The starting design is a 63-residue minibinder modelled against 3-oxoacyl-[acyl-carrier-protein] reductase.

Target: MDVNVNGVFLGMKYVVPVMLEAGRGSIINMASVAGLDGSLGMSPYNASKHAVVGLTKAAALELAADNVRVNSVHPSPVNTRMMRAVEEGMGSSQEDMSLSIPIGRYAESSDISNLVLFLADDASDFITGVQYRVDGGMGV

Starting binder: MFFGIALPPRPPDPERFLRFVSALIEAMADGDEEEAEEVVRRYEEEAESGGERNEVYFFRLLQ

A model of the two together, with the target as the first chain:
């Protein structure tokens, strides 16, 4: 079976059979990494976030006996070109925007990908159904 | 934007995996779906030359 992660939309539905056939898997569902999504309490984004959490928990419970773990990752905004545009549009500096982040800086992509690698690794074999914030303390 | 990464086997090259996941995260954070697709294609090409192609799956959650 070829890798099928490109294209318009591929859901968890398509990867579960692959994990079951392999007898092992780690599924890591990523919440939005865009800067302003859902920060305003907007209903469609909030509903989507809750849907990802619900899918993660349900899948984790259903797949645990099959040695397939399912977790979700919820990052703060990541330091990319999009954030330069957000800063410019809001008339705010990176320093000012970083005041809302207890660690005092934006996330880098490596802050997120390091957690993804850990959740992929056998070191995390006892971890399933968990929502991981990687947000420098923003959500506390 | 919501997406997922699934791994039936462990990544055979953690440093390569980290580079591609980091690049994917950056592309998705910028809303650059074409770059995200290219990142996935490059990862698949490198995996093919070094081994099995079915090691990592990248997928979109929710529309």
């Amino acid at each position: 079976m070829d890798v099928n992660v490109n294209g318009v939309f591929l859901g968890m539905k398509y990867v579960v059979p692959v994990m079951l056939e392999a007898g092992r898997g780690s599924i890591i569902n990523m919440a939005s990494v865009a800067g302003l999504d859902g920060s305003l309490g907007m209903s469609p984004y909030n509903a989507s976030k809750h849907a990802v959490v619900g899918l993660t928990k349900a899948a984790a419970l259903e797949l645990a006996a099959d040695n397939v773990r399912v977790n979700s990752v919820h990052p703060s905004p990541v330091n990319t070109r999009m954030m330069r545009a957000v800063e410019e549009g809001m008339g705010s500096s990176q320093e000012d925007m970083s005041l809302s982040i207890p660690i005092g800086r934006y996330a880098e992509s490596s802050d997120i990908s390091n957690l993804v690698l850990f959740l992929a690794d056998d070191a995390s074999d006892f971890i399933t159904g968990v929502q991981y914030r990687v947000d420098g303390g923003m959500g506390v | 934007m919501f997406f997922g990464i699934a791994l039936p086997p462990r990544p055979p090259d953690p440093e390569r995996f980290l580079r591609f996941v980091s690049a994917l995260i950056e592309a998705m954070a910028d809303g650059d779906e074409e770059e995200a697709e290219e990142v996935v294609r490059r990862y698949e090409e490198e995996a093919e030359s070094g081994g099995e192609r079915n090691e990592v799956y990248f997928f979109r959650l929710l529309q």

The binder's first strand pairs with the target strand at S26, I28 and M30. Its first helix lies along target S109 to A120, with binder D30 and D32 forming salt bridges to target R81. Its second strand brings Y57 and F59 against the target helix around V15. All structures and outcomes here are predictions, unverified by experiment. Substitutions are always in the binder, and each design is built on the current lead, initially this one.

Do A6I and V21A hurt binding? Yes, they are predicted to hurt it. In the first strand, A6 touches target V15, M19 and I27, whereas the branched I6 keeps only M19. In the first helix, the shorter A21 holds target S113 but loses V116. The binder also shifts, and either substitution could be responsible.

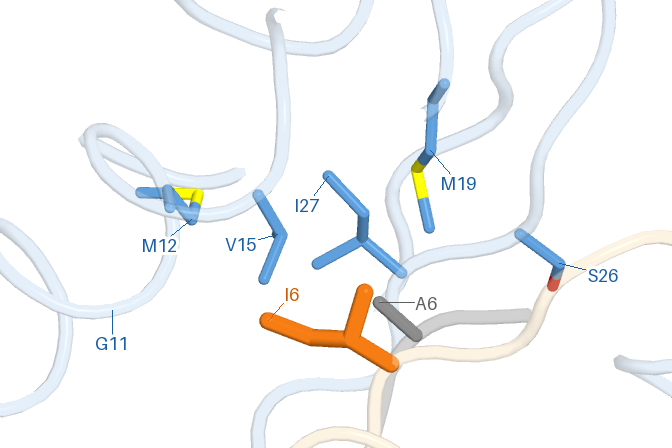
A6I near target V15, M19 and I27, with the old side chain gray, the new one orange and target residues blue. The close-ups each come from a single predicted structure, whose polar contacts are dashed; the discussion ignores those that don't recur across predictions.

How does the design with A29E and F59R fare against the current lead? It fares worse in the model. Position 29, in the first helix, trades target V33 for V78 and T80. F59 lies against target G11, M12, V15 and I27, but R59 meets only Y14, and the binder moves. That nonpolar patch probably suits a ring better than a charge.

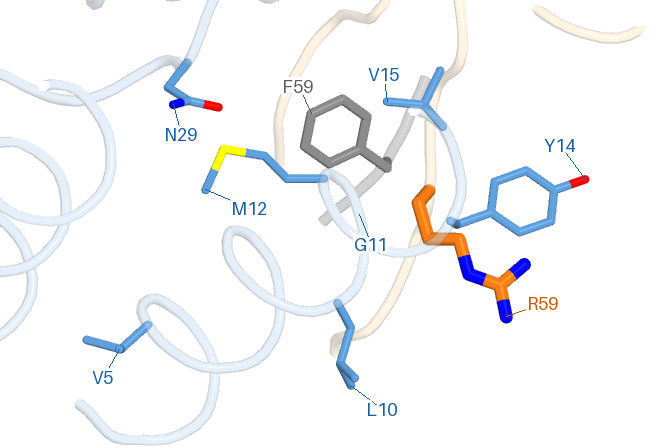
F59R with target G11, M12, Y14 and V15.

Where does the design with F2S and R10P stand? Its predicted binding is ahead, and it becomes the current lead. Both positions are in loops. S2 gives up the ring's contacts with target A31, Y45, S48, K49 and V52 for a hydrogen bond to the target S32 backbone. P10 drops the salt bridge to target D122, while neighboring P9 gains target A22 and R24. Proline may stiffen this loop usefully, though the two effects cannot be separated.

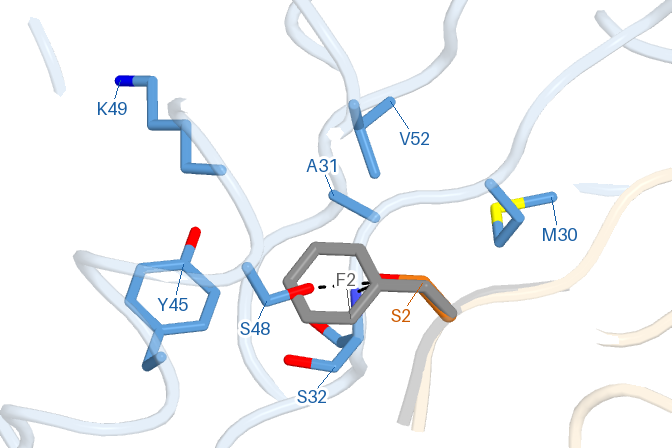
F2S with target S32, Y45, S48, K49 and V52.

Do F3L, R60F and L61M weaken binding? Yes, the model expects them to. L3 keeps the strand pairing and contact with target M30, and position 60 only grazes the target before and after. In the end loop, M61 exchanges target N29 for V8 and V52. These contacts offer no clear explanation.

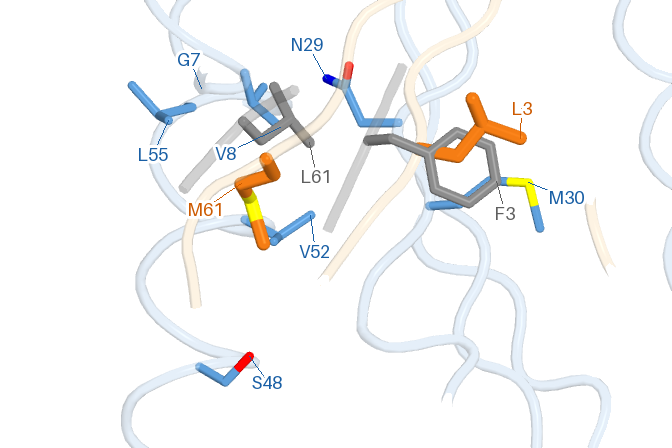
L61M and F3L with target V8, N29, M30 and V52.

How does the design with S2F and F59S compare? It is predicted to fare worse. The restored F2 reaches target V8, A31, S48 and V52 but loses serine's hydrogen bond. Small, polar S59 lets go of target M12 and only brushes G11, and the binder repositions. A ring at position 2 apparently does not make up for losing one at 59.

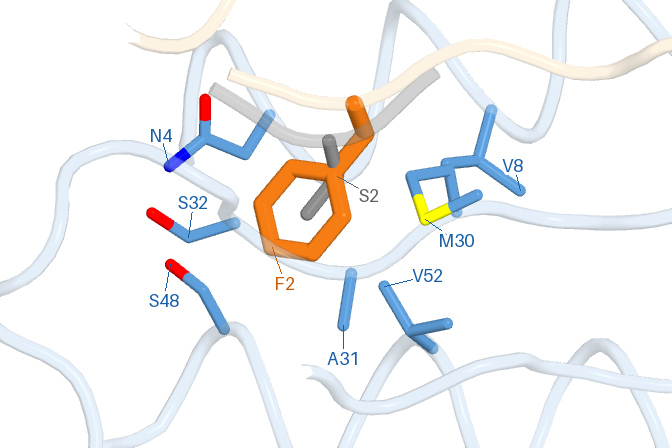
S2F with target V8, A31, S32, S48 and V52.

Where do F3Y, G31E and L62P place the design? Ahead in computed binding, so all three carry forward in the current lead. Y3 holds target M30 as phenylalanine did. In the loop after the first helix, E31 reaches target M82, where glycine had no steady contact. Near the chain's end, P62 leaves target S48 and A51 and just skims L55. Binder A6 also gains target I27, and the P9 backbone hydrogen-bonds to target R24. These additions may help, but no single substitution can be credited.

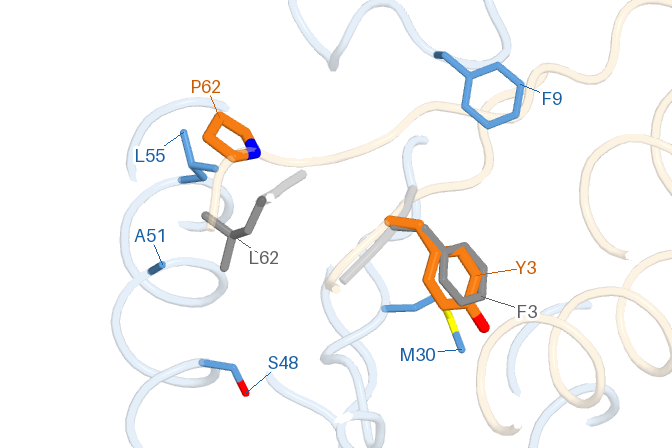
F3Y and L62P with target M30, S48, A51 and L55.

Do D30M and F59A hurt binding? Yes, severely, by prediction. At the end of the first helix, D30 hydrogen-bonds to target T80 and the backbone of R81 and M82, and forms a salt bridge with R81. Uncharged M30 merely rests against them, and binder D32 loses its salt bridge too. A59 touches target F9 and G11 but loses M12, V15 and I27. Two likely anchors go at once.

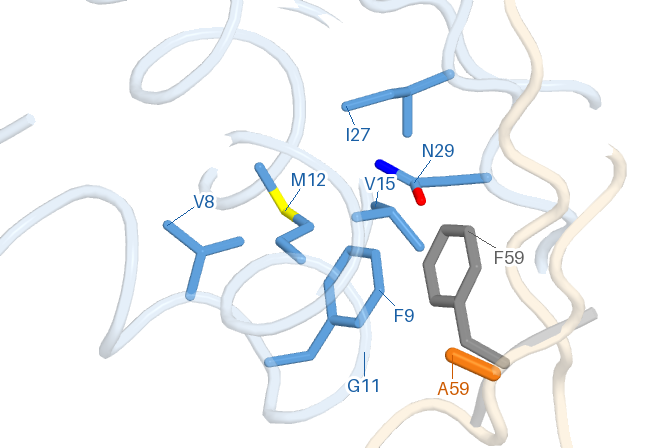
F59A with target F9, G11, M12, V15 and I27.

How does the design with Y57F and F58Y fare? Worse, according to the model. In the second strand, Y57 spans target V15, V18 and M19, while F57 keeps only V15. Y58 loses the already faint contacts with target G7, V8 and F9. The hydroxyl at 57 may help seat the ring, although no hydrogen bond to the target appears.

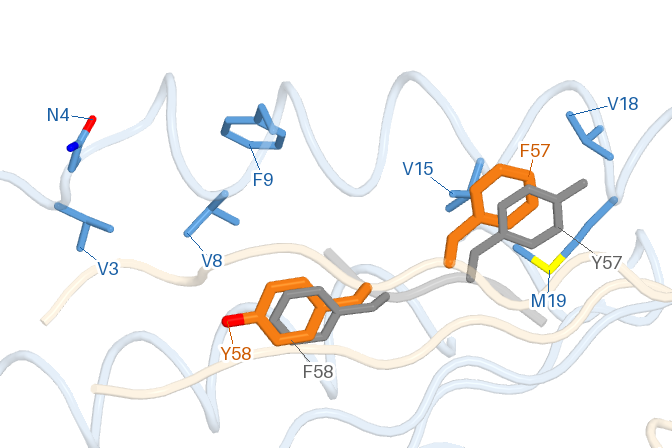
Y57F and F58Y with target V8, F9, V15, V18 and M19.

Where does the design with P14D and F17Y stand? Behind the current lead in predicted binding. In the first helix, P14 touches target L117, but D14 finds no steady partner. F17 covers target V116, L117 and A120, while Y17 retains just L117. Both add polarity against a greasy surface, a plausible reason for the decline.

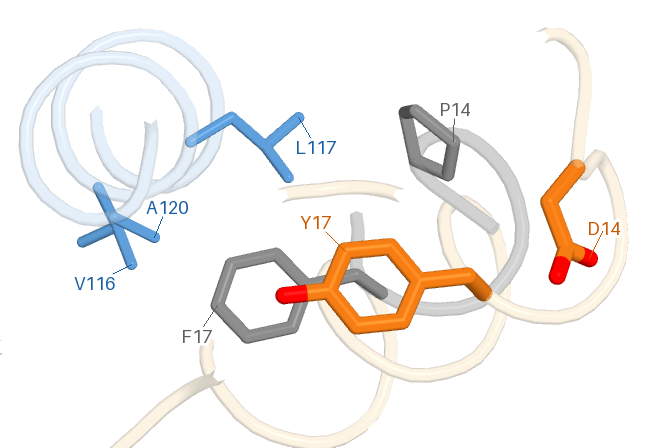
F17Y and P14D with target V116, L117 and A120.

Do G4Y, F17Y and E26H harm binding? Yes, the predicted loss is large. Y4 adds bulk to the first strand, meeting target M12 and N29, where glycine made only glancing contact. Y17 again keeps only target L117. In the same helix, H26 stays by target T80 but loses glutamate's hydrogen bond to S109. Crowding at the strand may compound the helix's losses.

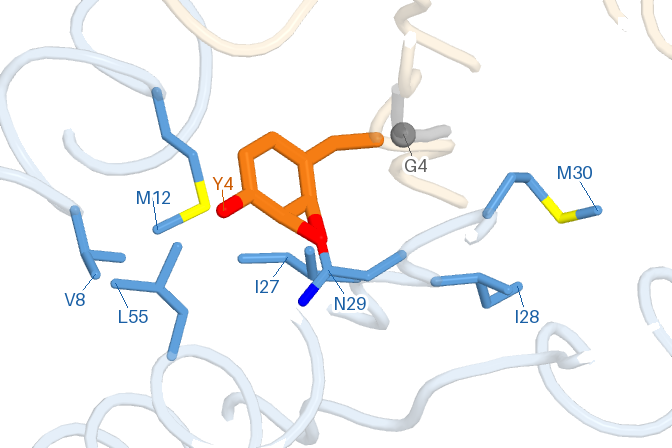
G4Y with target M12, I28, N29 and M30.

How does the design with A6R, L18W and E37D fare? Far worse in the model. The long, charged R6 keeps target V15 but loses M19 and I27. In the first helix, W18 gives up target L117 while gaining S110 and hydrogen bonds to S113 and N114. Position 37, in the second helix, has no steady contact either way. The binder is displaced, suggesting that the larger side chains fit poorly despite the new bonds.

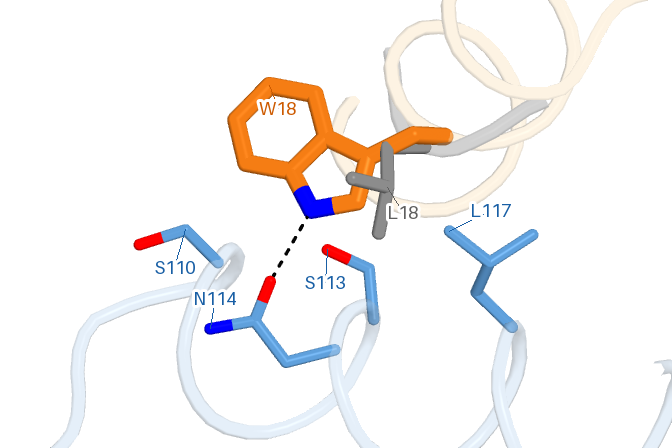
L18W with target S110, S113, N114 and L117.

Where do E31R, Y57G and L61M leave the design? Behind, by prediction. R31 still touches target M82, and M61 adds target V52 and L55 to N29. G57, with no side chain, loses target V18 and M19 and scarcely reaches V15. The missing ring is a likely cost, and a positive charge near target R81 may be another.

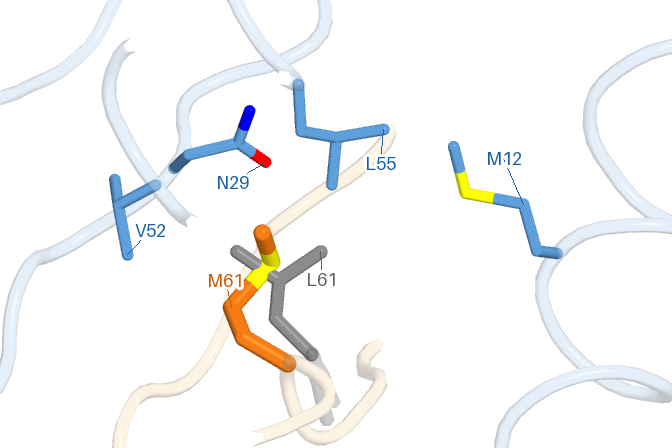
L61M with target N29, V52 and L55.

Do A6Y, E37D and E44A hurt binding? Yes, they are expected to. Y6 keeps alanine's contacts and adds target G25 and a hydrogen bond to the target R24 backbone. In the second helix, D37 remains without a steady partner and A44 newly touches target N6. Binder Y57 loses target M19, perhaps crowded by Y6, but the mostly added contacts explain little.

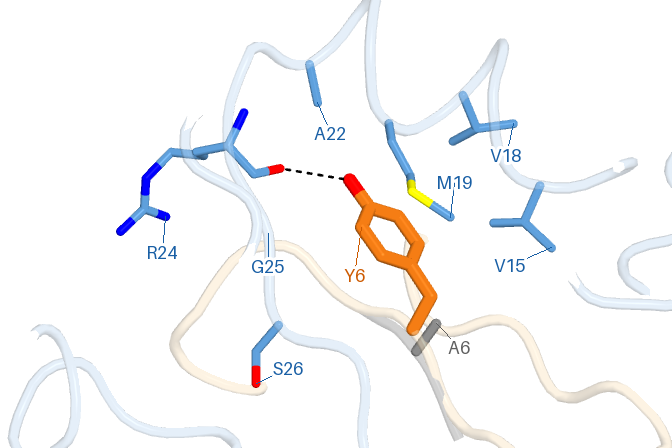
A6Y with target V15, M19, R24 and G25.

How does the design with Y3F and A6L compare? It is computed to fare far worse. L6 keeps target M19 and trades V15 and I27 for V18. F3 still touches target M30, but the binder shifts, and its backbone bonds at positions 3, 5 and 7 all disappear. Phenylalanine supported that pairing in earlier leads, so the likelier cause is leucine prying the strands apart.

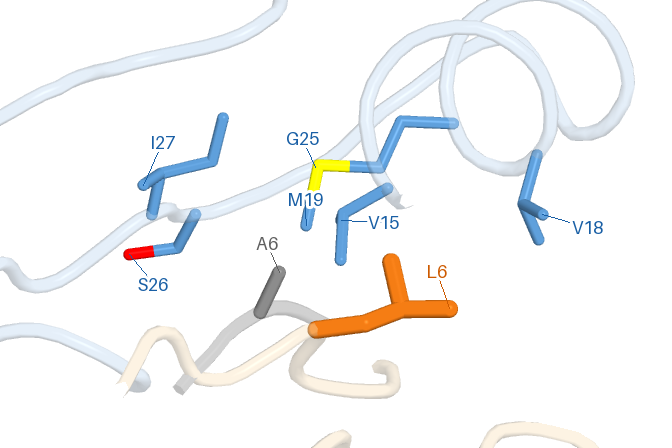
A6L with target V15, V18, M19 and I27.

Where does the design with L7W and F59P stand? Far behind in predicted binding. In the first strand, W7 loses the backbone bond to target S26 and most of the contact with A120. P59 abandons the ring's patch for target G7 and V8, and the binder settles differently. Tryptophan may be too bulky, and proline, lacking a backbone NH, generally suits strands poorly.

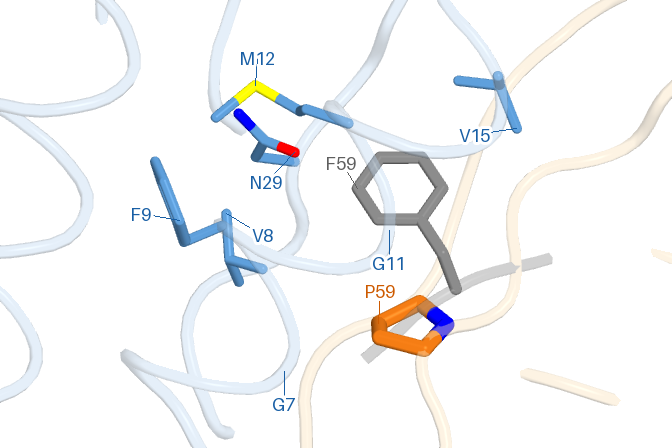
F59P with target G7, V8, G11, M12 and V15.

Do I5K and Y57R hurt binding? Yes, the model predicts a steep drop. K5 loses the backbone bond to target I28, and binder Y3 loses its bond to target M30. R57 keeps target V15 and M19, drops V18, and pairs its own backbone with target S26 and I28. The second strand thus takes over partners of the first, apparently in a less favorable arrangement.

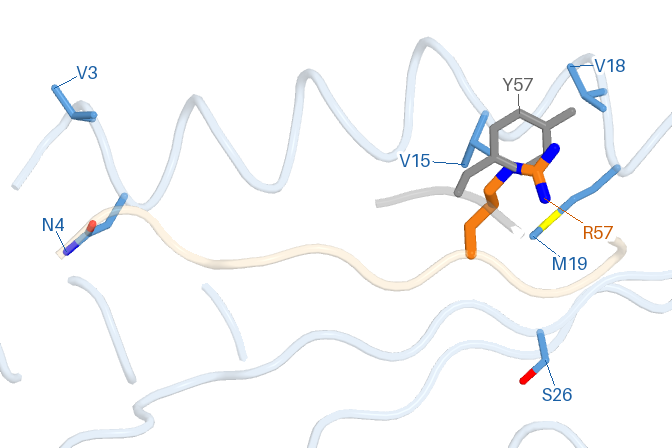
Y57R with target V15, V18, M19 and S26.

The best design overall carries F2S, F3Y, R10P, G31E and L62P. It is predicted to bind far better than the start, with a confidently modelled interface.

Final binder: MSYGIALPPPPPDPERFLRFVSALIEAMADEDEEEAEEVVRRYEEEAESGGERNEVYFFRLPQ

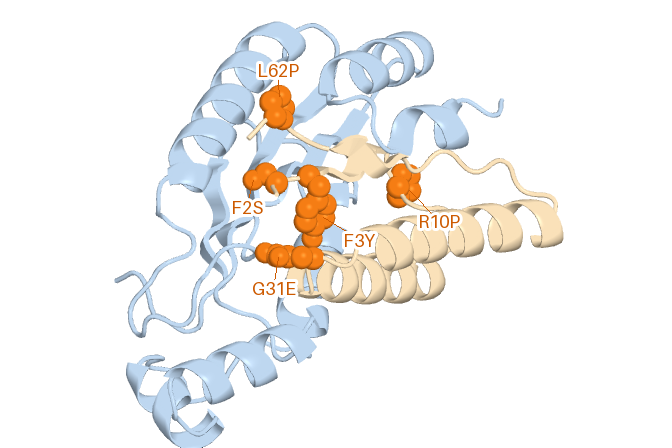
The whole final complex, with the target pale blue, the binder pale orange and side chains that differ from the start as orange spheres.

The predictions favor a binder whose positions 3, 5 and 7 pair backbone to backbone with target M30, I28 and S26. Alanine suits position 6, since every design with a larger residue there fell behind. The target helix around V15 favors tyrosine at binder 57 and phenylalanine at 59. Target S113, V116, L117 and A120 favor nonpolar partners at binder P14, F17, L18 and V21. Acidic residues suit the polar edge, with binder E26 at target S109, and binder D30 and D32 at target R81. Serine at 2, tyrosine at 3, glutamate at 31 and prolines at 10 and 62 are favored in the groups in which they arrived.

Because the substitutions all came in combination, these preferences are inferences. The predictions argue against crowding the paired strand, replacing the rings at 57 and 59, adding polarity opposite target L117, or removing the acids at 26 and 30.